# Tuning a minibinder against a cold shock domain

The target is a cold shock domain-containing protein from Alphaproteobacteria: MTTGTVKYVGPDGGWGFISRDDKQPKMFVHISEEQAAGFDEIVKGQRWAFTLKTTEDGRTSATDLKWIG

The starting design is a three-helix minibinder of 82 residues: SRRMIRAMKKNFEDIMKDEDAETMAQQFINYLKDIMAEAKAAAAGKPPKKKPLSKREAELAAIAPEMIPIIKELLEKRRAAQ

Co-folded model of the target and the binder:
């Protein structure tokens, strides 16, 4: 379980980057992950708890978002 | 659209000031490549791997071939300034 804050939001609203509290590099988030958590837009300042998922090609992504503020 | 390309370029010019700029840019380029591949497969009549692209994603996939070189150029300029 990792926590972080949305710092950048794409101009189309479809993606963003989360600044991680654990000091690791910022993490890409797609709007579909926020929609699965019940939110229909990415907003700078949103606080999320999330799980890191490693895909078969070895890339890491944020999943299982839970809103914490 | 050219408006979206300009907006994304400005967005990434700001991102280039971030200490994580290279990691962030690579993550976004990887995402662009994924949706470009999905759009190409859809044009060839292949079923989507998971979900069909949203309208937003399809529009982004259309500008991705132009956006990737722009982002790479911004990274090169950042590296040269360091």
């Amino acid at each position: 379980m990792t926590t972080g804050t949305v710092k950048y939001v794409g101009p189309d609203g479809g993606w963003g980057f989360i600044s991680r509290d654990d000091k690791q590099p910022k993490m890409f988030v797609h709007i579909s992950e926020e929609q699965a958590a019940g939110f229909d837009e990415i907003v700078k300042g949103q606080r999320w708890a999330f799980t890191l998922k490693t895909t078969e090609d070895g890339r890491t992504s944020a999943t299982d978002l839970k809103w914490i503020g | 659209s050219r408006r979206m390309i300009r907006a994304m370029k400005k967005n990434f010019e700001d991102i280039m000031k971030d200490e994580d700029a290279e990691t962030m840019a690579q993550q976004f380029i990887n995402y662009l490549k994924d949706i470009m591949a999905e759009a190409k497969a859809a044009a060839a009549g292949k079923p989507p791997k998971k979900k069909p692209l949203s309208k937003r994603e399809a529009e982004l996939a259309a500008i991705a071939p132009e956006m990737i070189p722009i982002i790479k150029e911004l990274l090169e300029k950042r590296r040269a300034a360091q």

The site centers on the target's strands, which present aromatic Y8, W15, F17 and F28 alongside H30 and basic K7 and R59. Loops carrying P11, D12 and K26 border them. All structures and binding effects here are computed predictions, not measurements.

Each variant adds several swaps to the template, the best design so far. Residues belong to the binder unless marked as the target's.

## 1. D18M, Q27M, R56L

Loop residue D18 forms salt bridges with target K7 and K26. Q27, in helix 2, hydrogen-bonds to the backbone of target K26 and F28, and R56, in helix 3, to that of target D12.

The variant is predicted to bind far worse. The new side chains still touch the target, but cannot make those polar links, which probably explains the drop.

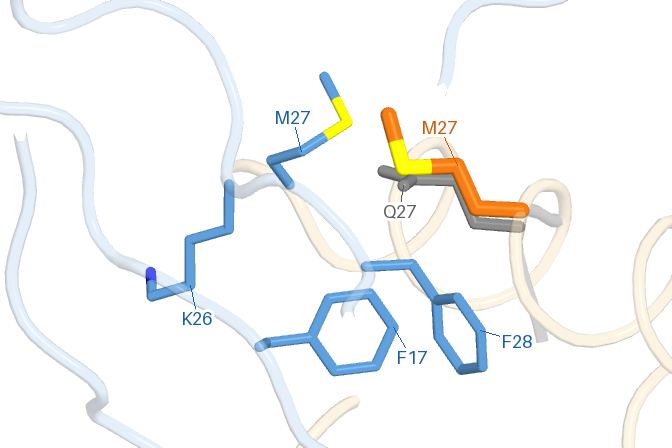
Q27M beside target F17, K26, M27 and F28, with the old side chain gray, the new one orange and the target blue. In every panel, a dashed line is a polar contact in that particular model; a bond that most other predictions lack is treated as absent in the text.

## 2. N11L, T23M, M24Y

N11, in helix 1, hydrogen-bonds to the backbone of target V9. In helix 2, T23 rests on target P25, and M24 on target Y8, F17 and K26.

The predicted effect is strongly negative. L11 gives up the hydrogen bond, and D18 loses its bridge to target K26. Y24 keeps methionine's partners, but its rigid ring may fit them poorly.

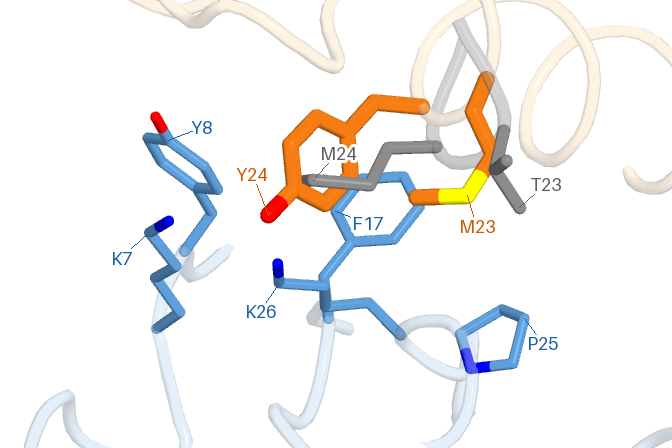
M24Y and T23M near target Y8, F17, P25 and K26.

## 3. N11D, M24Q, Q27N

These swaps alter N11's link to target V9, M24's nonpolar packing and Q27's backbone hydrogen bonds.

This variant is inferior by the score. D11 and N27 only graze the target, and Q24 loses target Y8. Asparagine is probably too short to reach where glutamine does.

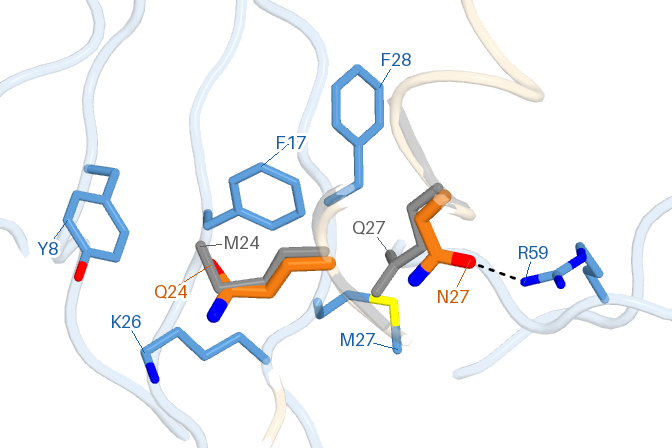
Q27N and M24Q near target Y8, F17, K26 and F28.

## 4. N11Q, T23S, K51R, K77E

N11 bonds to target V9 and T23 touches target P25. Neither K51, in a loop, nor K77, in helix 3, has a steady target contact.

The variant is predicted to bind better, and all four swaps enter the template. Q11 keeps the backbone bond, S23 makes little contact and E77 has no steady partner. R51 reaches target S32 and hydrogen-bonds to target H30, a possible source of the gain, though no swap is tested alone.

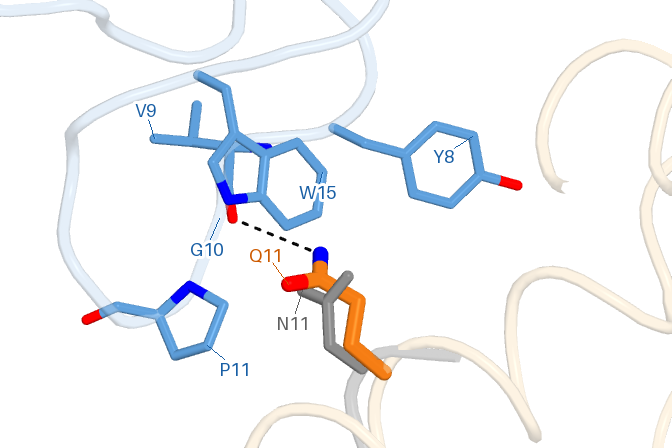
N11Q beside target Y8, V9, P11 and W15.

## 5. D20S, Q27E, N30Y

Loop residue D20 forms a salt bridge with target K26, Q27 bonds to the target backbone, and N30 lies against target R59.

The predicted effect is negative. Y30 still touches target R59, but S20 loses the salt bridge and E27 both hydrogen bonds. Charged glutamate cannot donate to a backbone carbonyl, which may add to the cost.

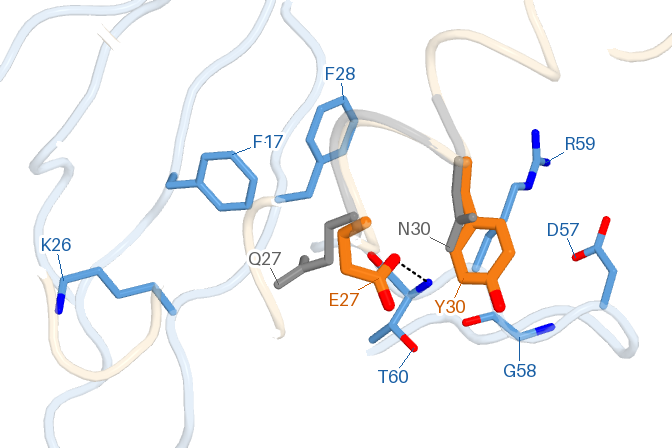
Q27E and N30Y near target F17, K26, F28 and R59.

## 6. I5V, K46L, E57D

I5, in helix 1, and K46, in a loop, have no steady target contacts. E57, in helix 3, touches and hydrogen-bonds to target H30.

The result is superior by the score, so the template takes all three swaps. The shorter D57 keeps the hydrogen bond, while V5 and L46 stay off the interface and Y31 loses its bond to target H30. The contacts do not explain the gain.

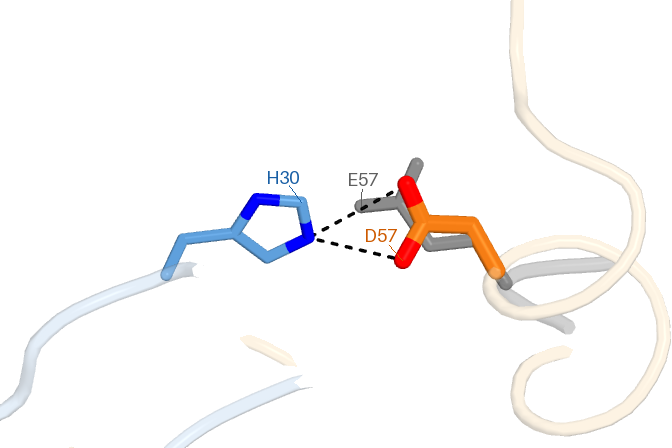
E57D beside target H30.

## 7. A7L, D18Y, Q27M

A7 sits on target P11, D18 pairs with target K7 and K26, and Q27 bonds to the target backbone.

The variant is predicted to bind worse. All three replacements pack against the target, but D18's salt bridges and Q27's hydrogen bonds vanish. Added nonpolar bulk seems a poor exchange for them.

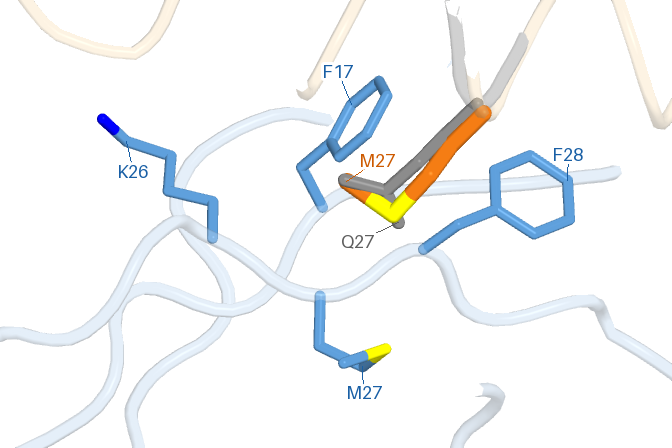
Q27M beside target F17, K26, M27 and F28.

## 8. M8F, Q11R, D34E, R56Y

M8 packs against target P11 and W15, and D34 forms a salt bridge with target R59. Q11 and R56 bond to the backbone of target V9 and D12, respectively.

Here the predicted effect is negative. F8 and R11 preserve the main contacts, but E34 loses its bridge despite keeping the charge. Y56 spreads across target D12 to G14 without the hydrogen bond. Either polar loss could be responsible.

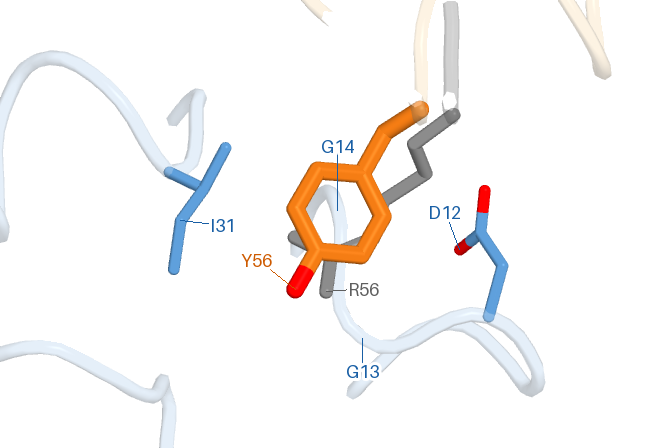
R56Y near target D12, G13, G14 and I31.

## 9. Q11L, Q27Y, F28L, N30D

Q11 and Q27 both bond to the target backbone. F28 meets target W15 and F28, and N30 touches target R59.

By the score, this is about a tie, and the template stays. The backbone bonds disappear, but L11 reaches target Y8, L28 adds target F17, and Y27 joins D30 against target R59. New packing may offset the losses, so these bonds are not indispensable.

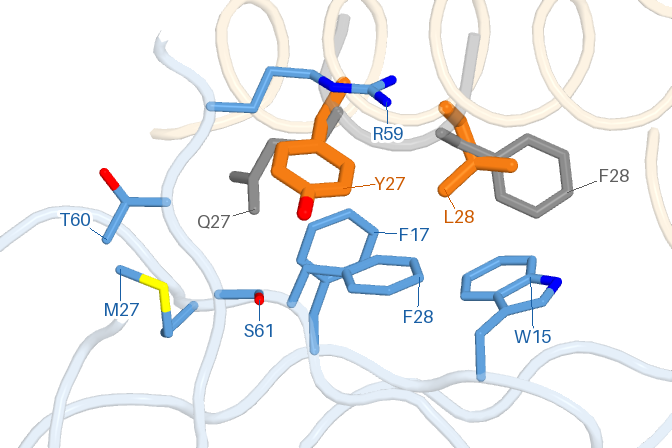
Q27Y and F28L near target W15, F17, F28 and R59.

## 10. M24K, Q27E, F28M, Y31Q

These four helix 2 residues together cover target Y8, F17, W15, F28 and H30.

The variant is predicted to bind far worse. No reliable bound arrangement emerges, so new contacts cannot be assigned. Adding two charges and removing two rings plausibly spoils the match to the aromatic surface.

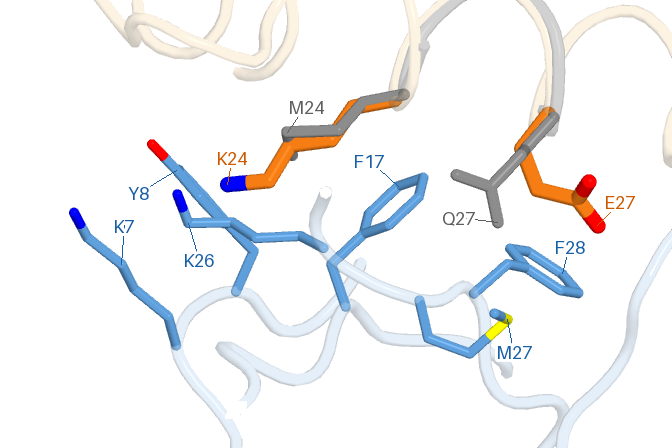
Q27E and M24K, laid onto the template's pose, near target Y8, F17, K26 and F28.

## 11. M8Q, F12Y, M24L, R56H

M8 and F12 flank target W15, M24 packs on target Y8, F17 and K26, and R56 bonds to the backbone of target D12.

The combination is inferior by the score. Y12, L24 and H56 keep those contacts, and Q8 even hydrogen-bonds to target D12 and W15. Elsewhere, M4 leaves target P11 and the two F28 rings separate, hinting at a poorer overall fit.

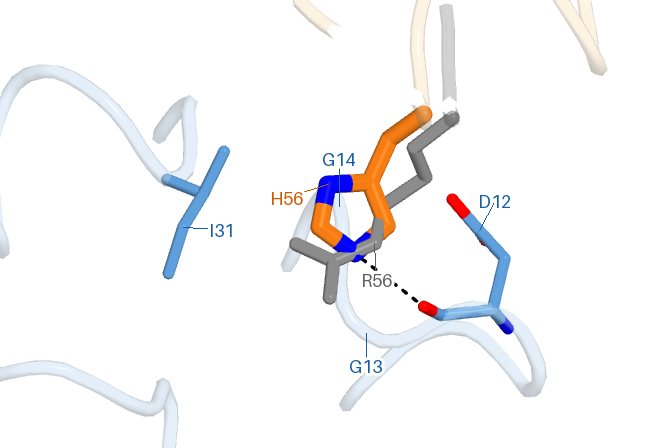
R56H near target D12, G13, G14 and I31.

## 12. I15V, D34G, R56E

I15 touches target Y8, D34 pairs with target R59, and R56 bonds to target D12.

The predicted effect is negative. V15 keeps its contact, but G34 and E56 hardly reach their partners. Likely costs include the lost salt bridge, a helix-weakening glycine and a negative charge near target D12.

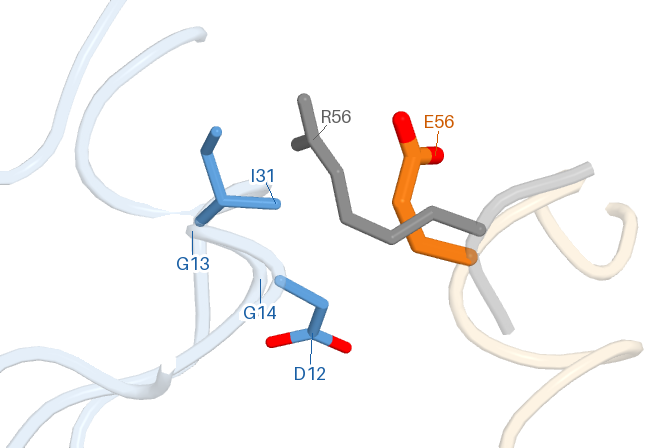
R56E near target D12, G13, G14 and I31.

## 13. A7H, Q27R, F28D

A7 touches target P11, Q27 lies across target F17 and F28, and F28 meets target W15 and F28.

This variant is predicted to bind much worse. H7 keeps its contact, R27 reaches target R59 and T60, and D28 hydrogen-bonds to target W15. That bond probably cannot repay the cost of burying charges among aromatic rings.

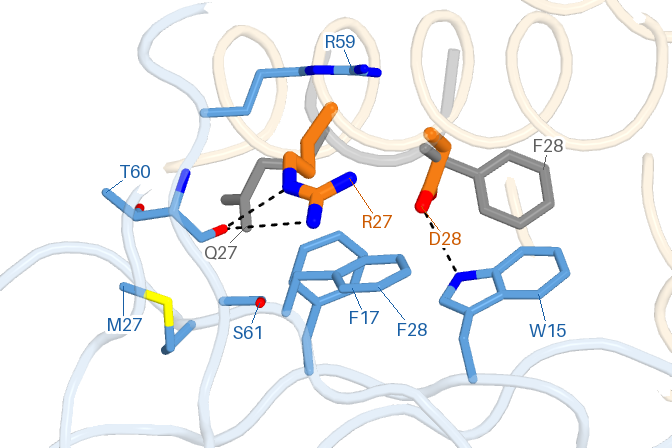
Q27R and F28D near target W15, F17, F28, R59 and T60.

## 14. M8L, D14Q, K50A, R51G

M8 packs against target P11 and W15, D14 grazes target Y8, and R51 touches target S32. K50 has no steady partner.

The predicted effect is roughly neutral, leaving the template unchanged. L8 preserves methionine's contacts, presumably because it is similarly sized and nonpolar. The other three make no steady contact, suggesting that R51 contributes little in this template.

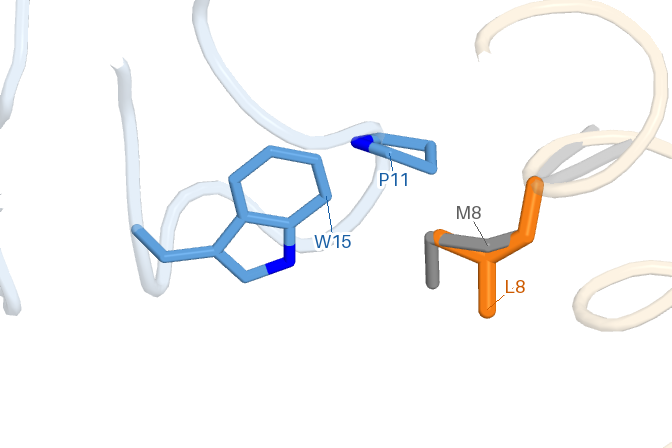
M8L beside target P11 and W15.

## 15. Q27Y, Y31M, R51Q, R56Q

Q27 and Y31 both cover target F28, with Y31 also touching target H30. R51 meets target S32, and R56 bonds to target D12.

The result is far inferior by the score. Y27 loses its backbone bonds and target F17, M31 loses target H30, Q51 disengages, and Q56 touches only target G14. Since variant 9 tolerates Q27Y and variant 14 the loss of R51, suspicion falls on positions 31 and 56.

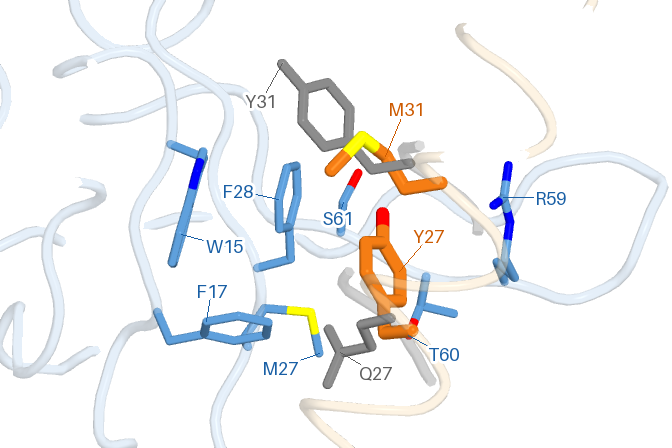
Q27Y and Y31M near target W15, F17, F28 and R59.

## 16. F28L, R51Y, R56Q

F28 packs on target W15 and F28, R51 on target S32, and R56 on target G13 while bonding to target D12.

The variant is predicted to bind worse. L28 keeps its partners, Y51 has none, and Q56 touches the target loop without a hydrogen bond. F28L is tolerated in variant 9, making the loss of R56 a likelier cause.

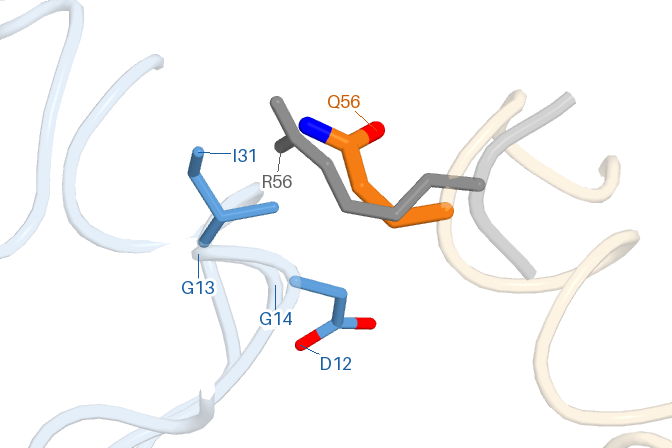
R56Q near target D12, G13, G14 and I31.

## 17. M8Y, D18W, R56H

M8 meets target P11 and W15, D18 bridges target K7 and K26, and R56 bonds to target D12.

The predicted effect is negative. Y8 adds hydrogen bonds to target D12 and W15, and H56 keeps the backbone bond. However, W18 forms no salt bridges and M4 loses its contacts, perhaps displaced by the larger residue at position 8.

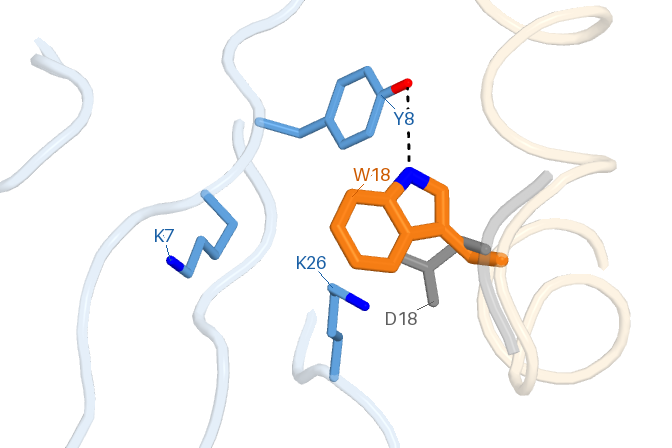
D18W beside target K7, Y8 and K26.

## What this target wants

The best design is variant 6, which carries I5V, N11Q, T23S, K46L, K51R, E57D and K77E and is predicted to bind far better than the start: SRRMVRAMKKQFEDIMKDEDAESMAQQFINYLKDIMAEAKAAAAGLPPKKRPLSKRDAELAAIAPEMIPIIKELLEERRAAQ

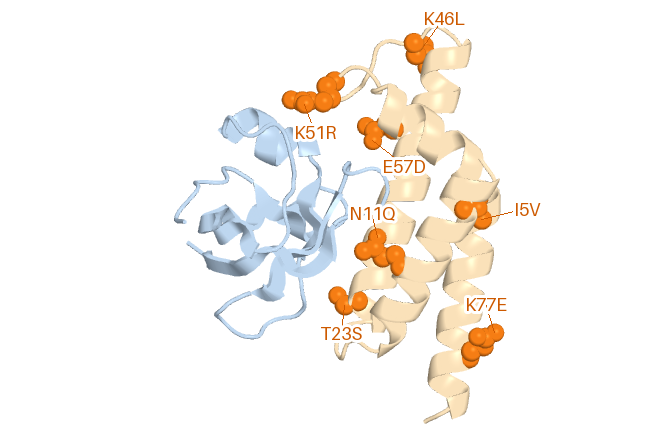
The final complex, with the target pale blue, the binder pale orange and side chains changed from the start as orange spheres.

Because swaps come in groups, these preferences are inferences. The predictions favor a largely nonpolar center over the target's aromatic rings: methionine or leucine at 8, phenylalanine at 12, methionine at 24, phenylalanine or perhaps leucine at 28, and tyrosine at 31. Glutamines at 11 and 27 bond to the target backbone, although compensating packing can apparently replace them.

Around that center, the predictions favor aspartates at 18, 20 and 34, facing target K7, K26 and R59, and at 57, facing target H30. Arginine suits position 56 beside target D12, as every variant replacing it is predicted to bind worse.

They argue against charges at 24, 27 and 28, aromatic or polar residues at 8, and trading the salt bridges for nonpolar bulk.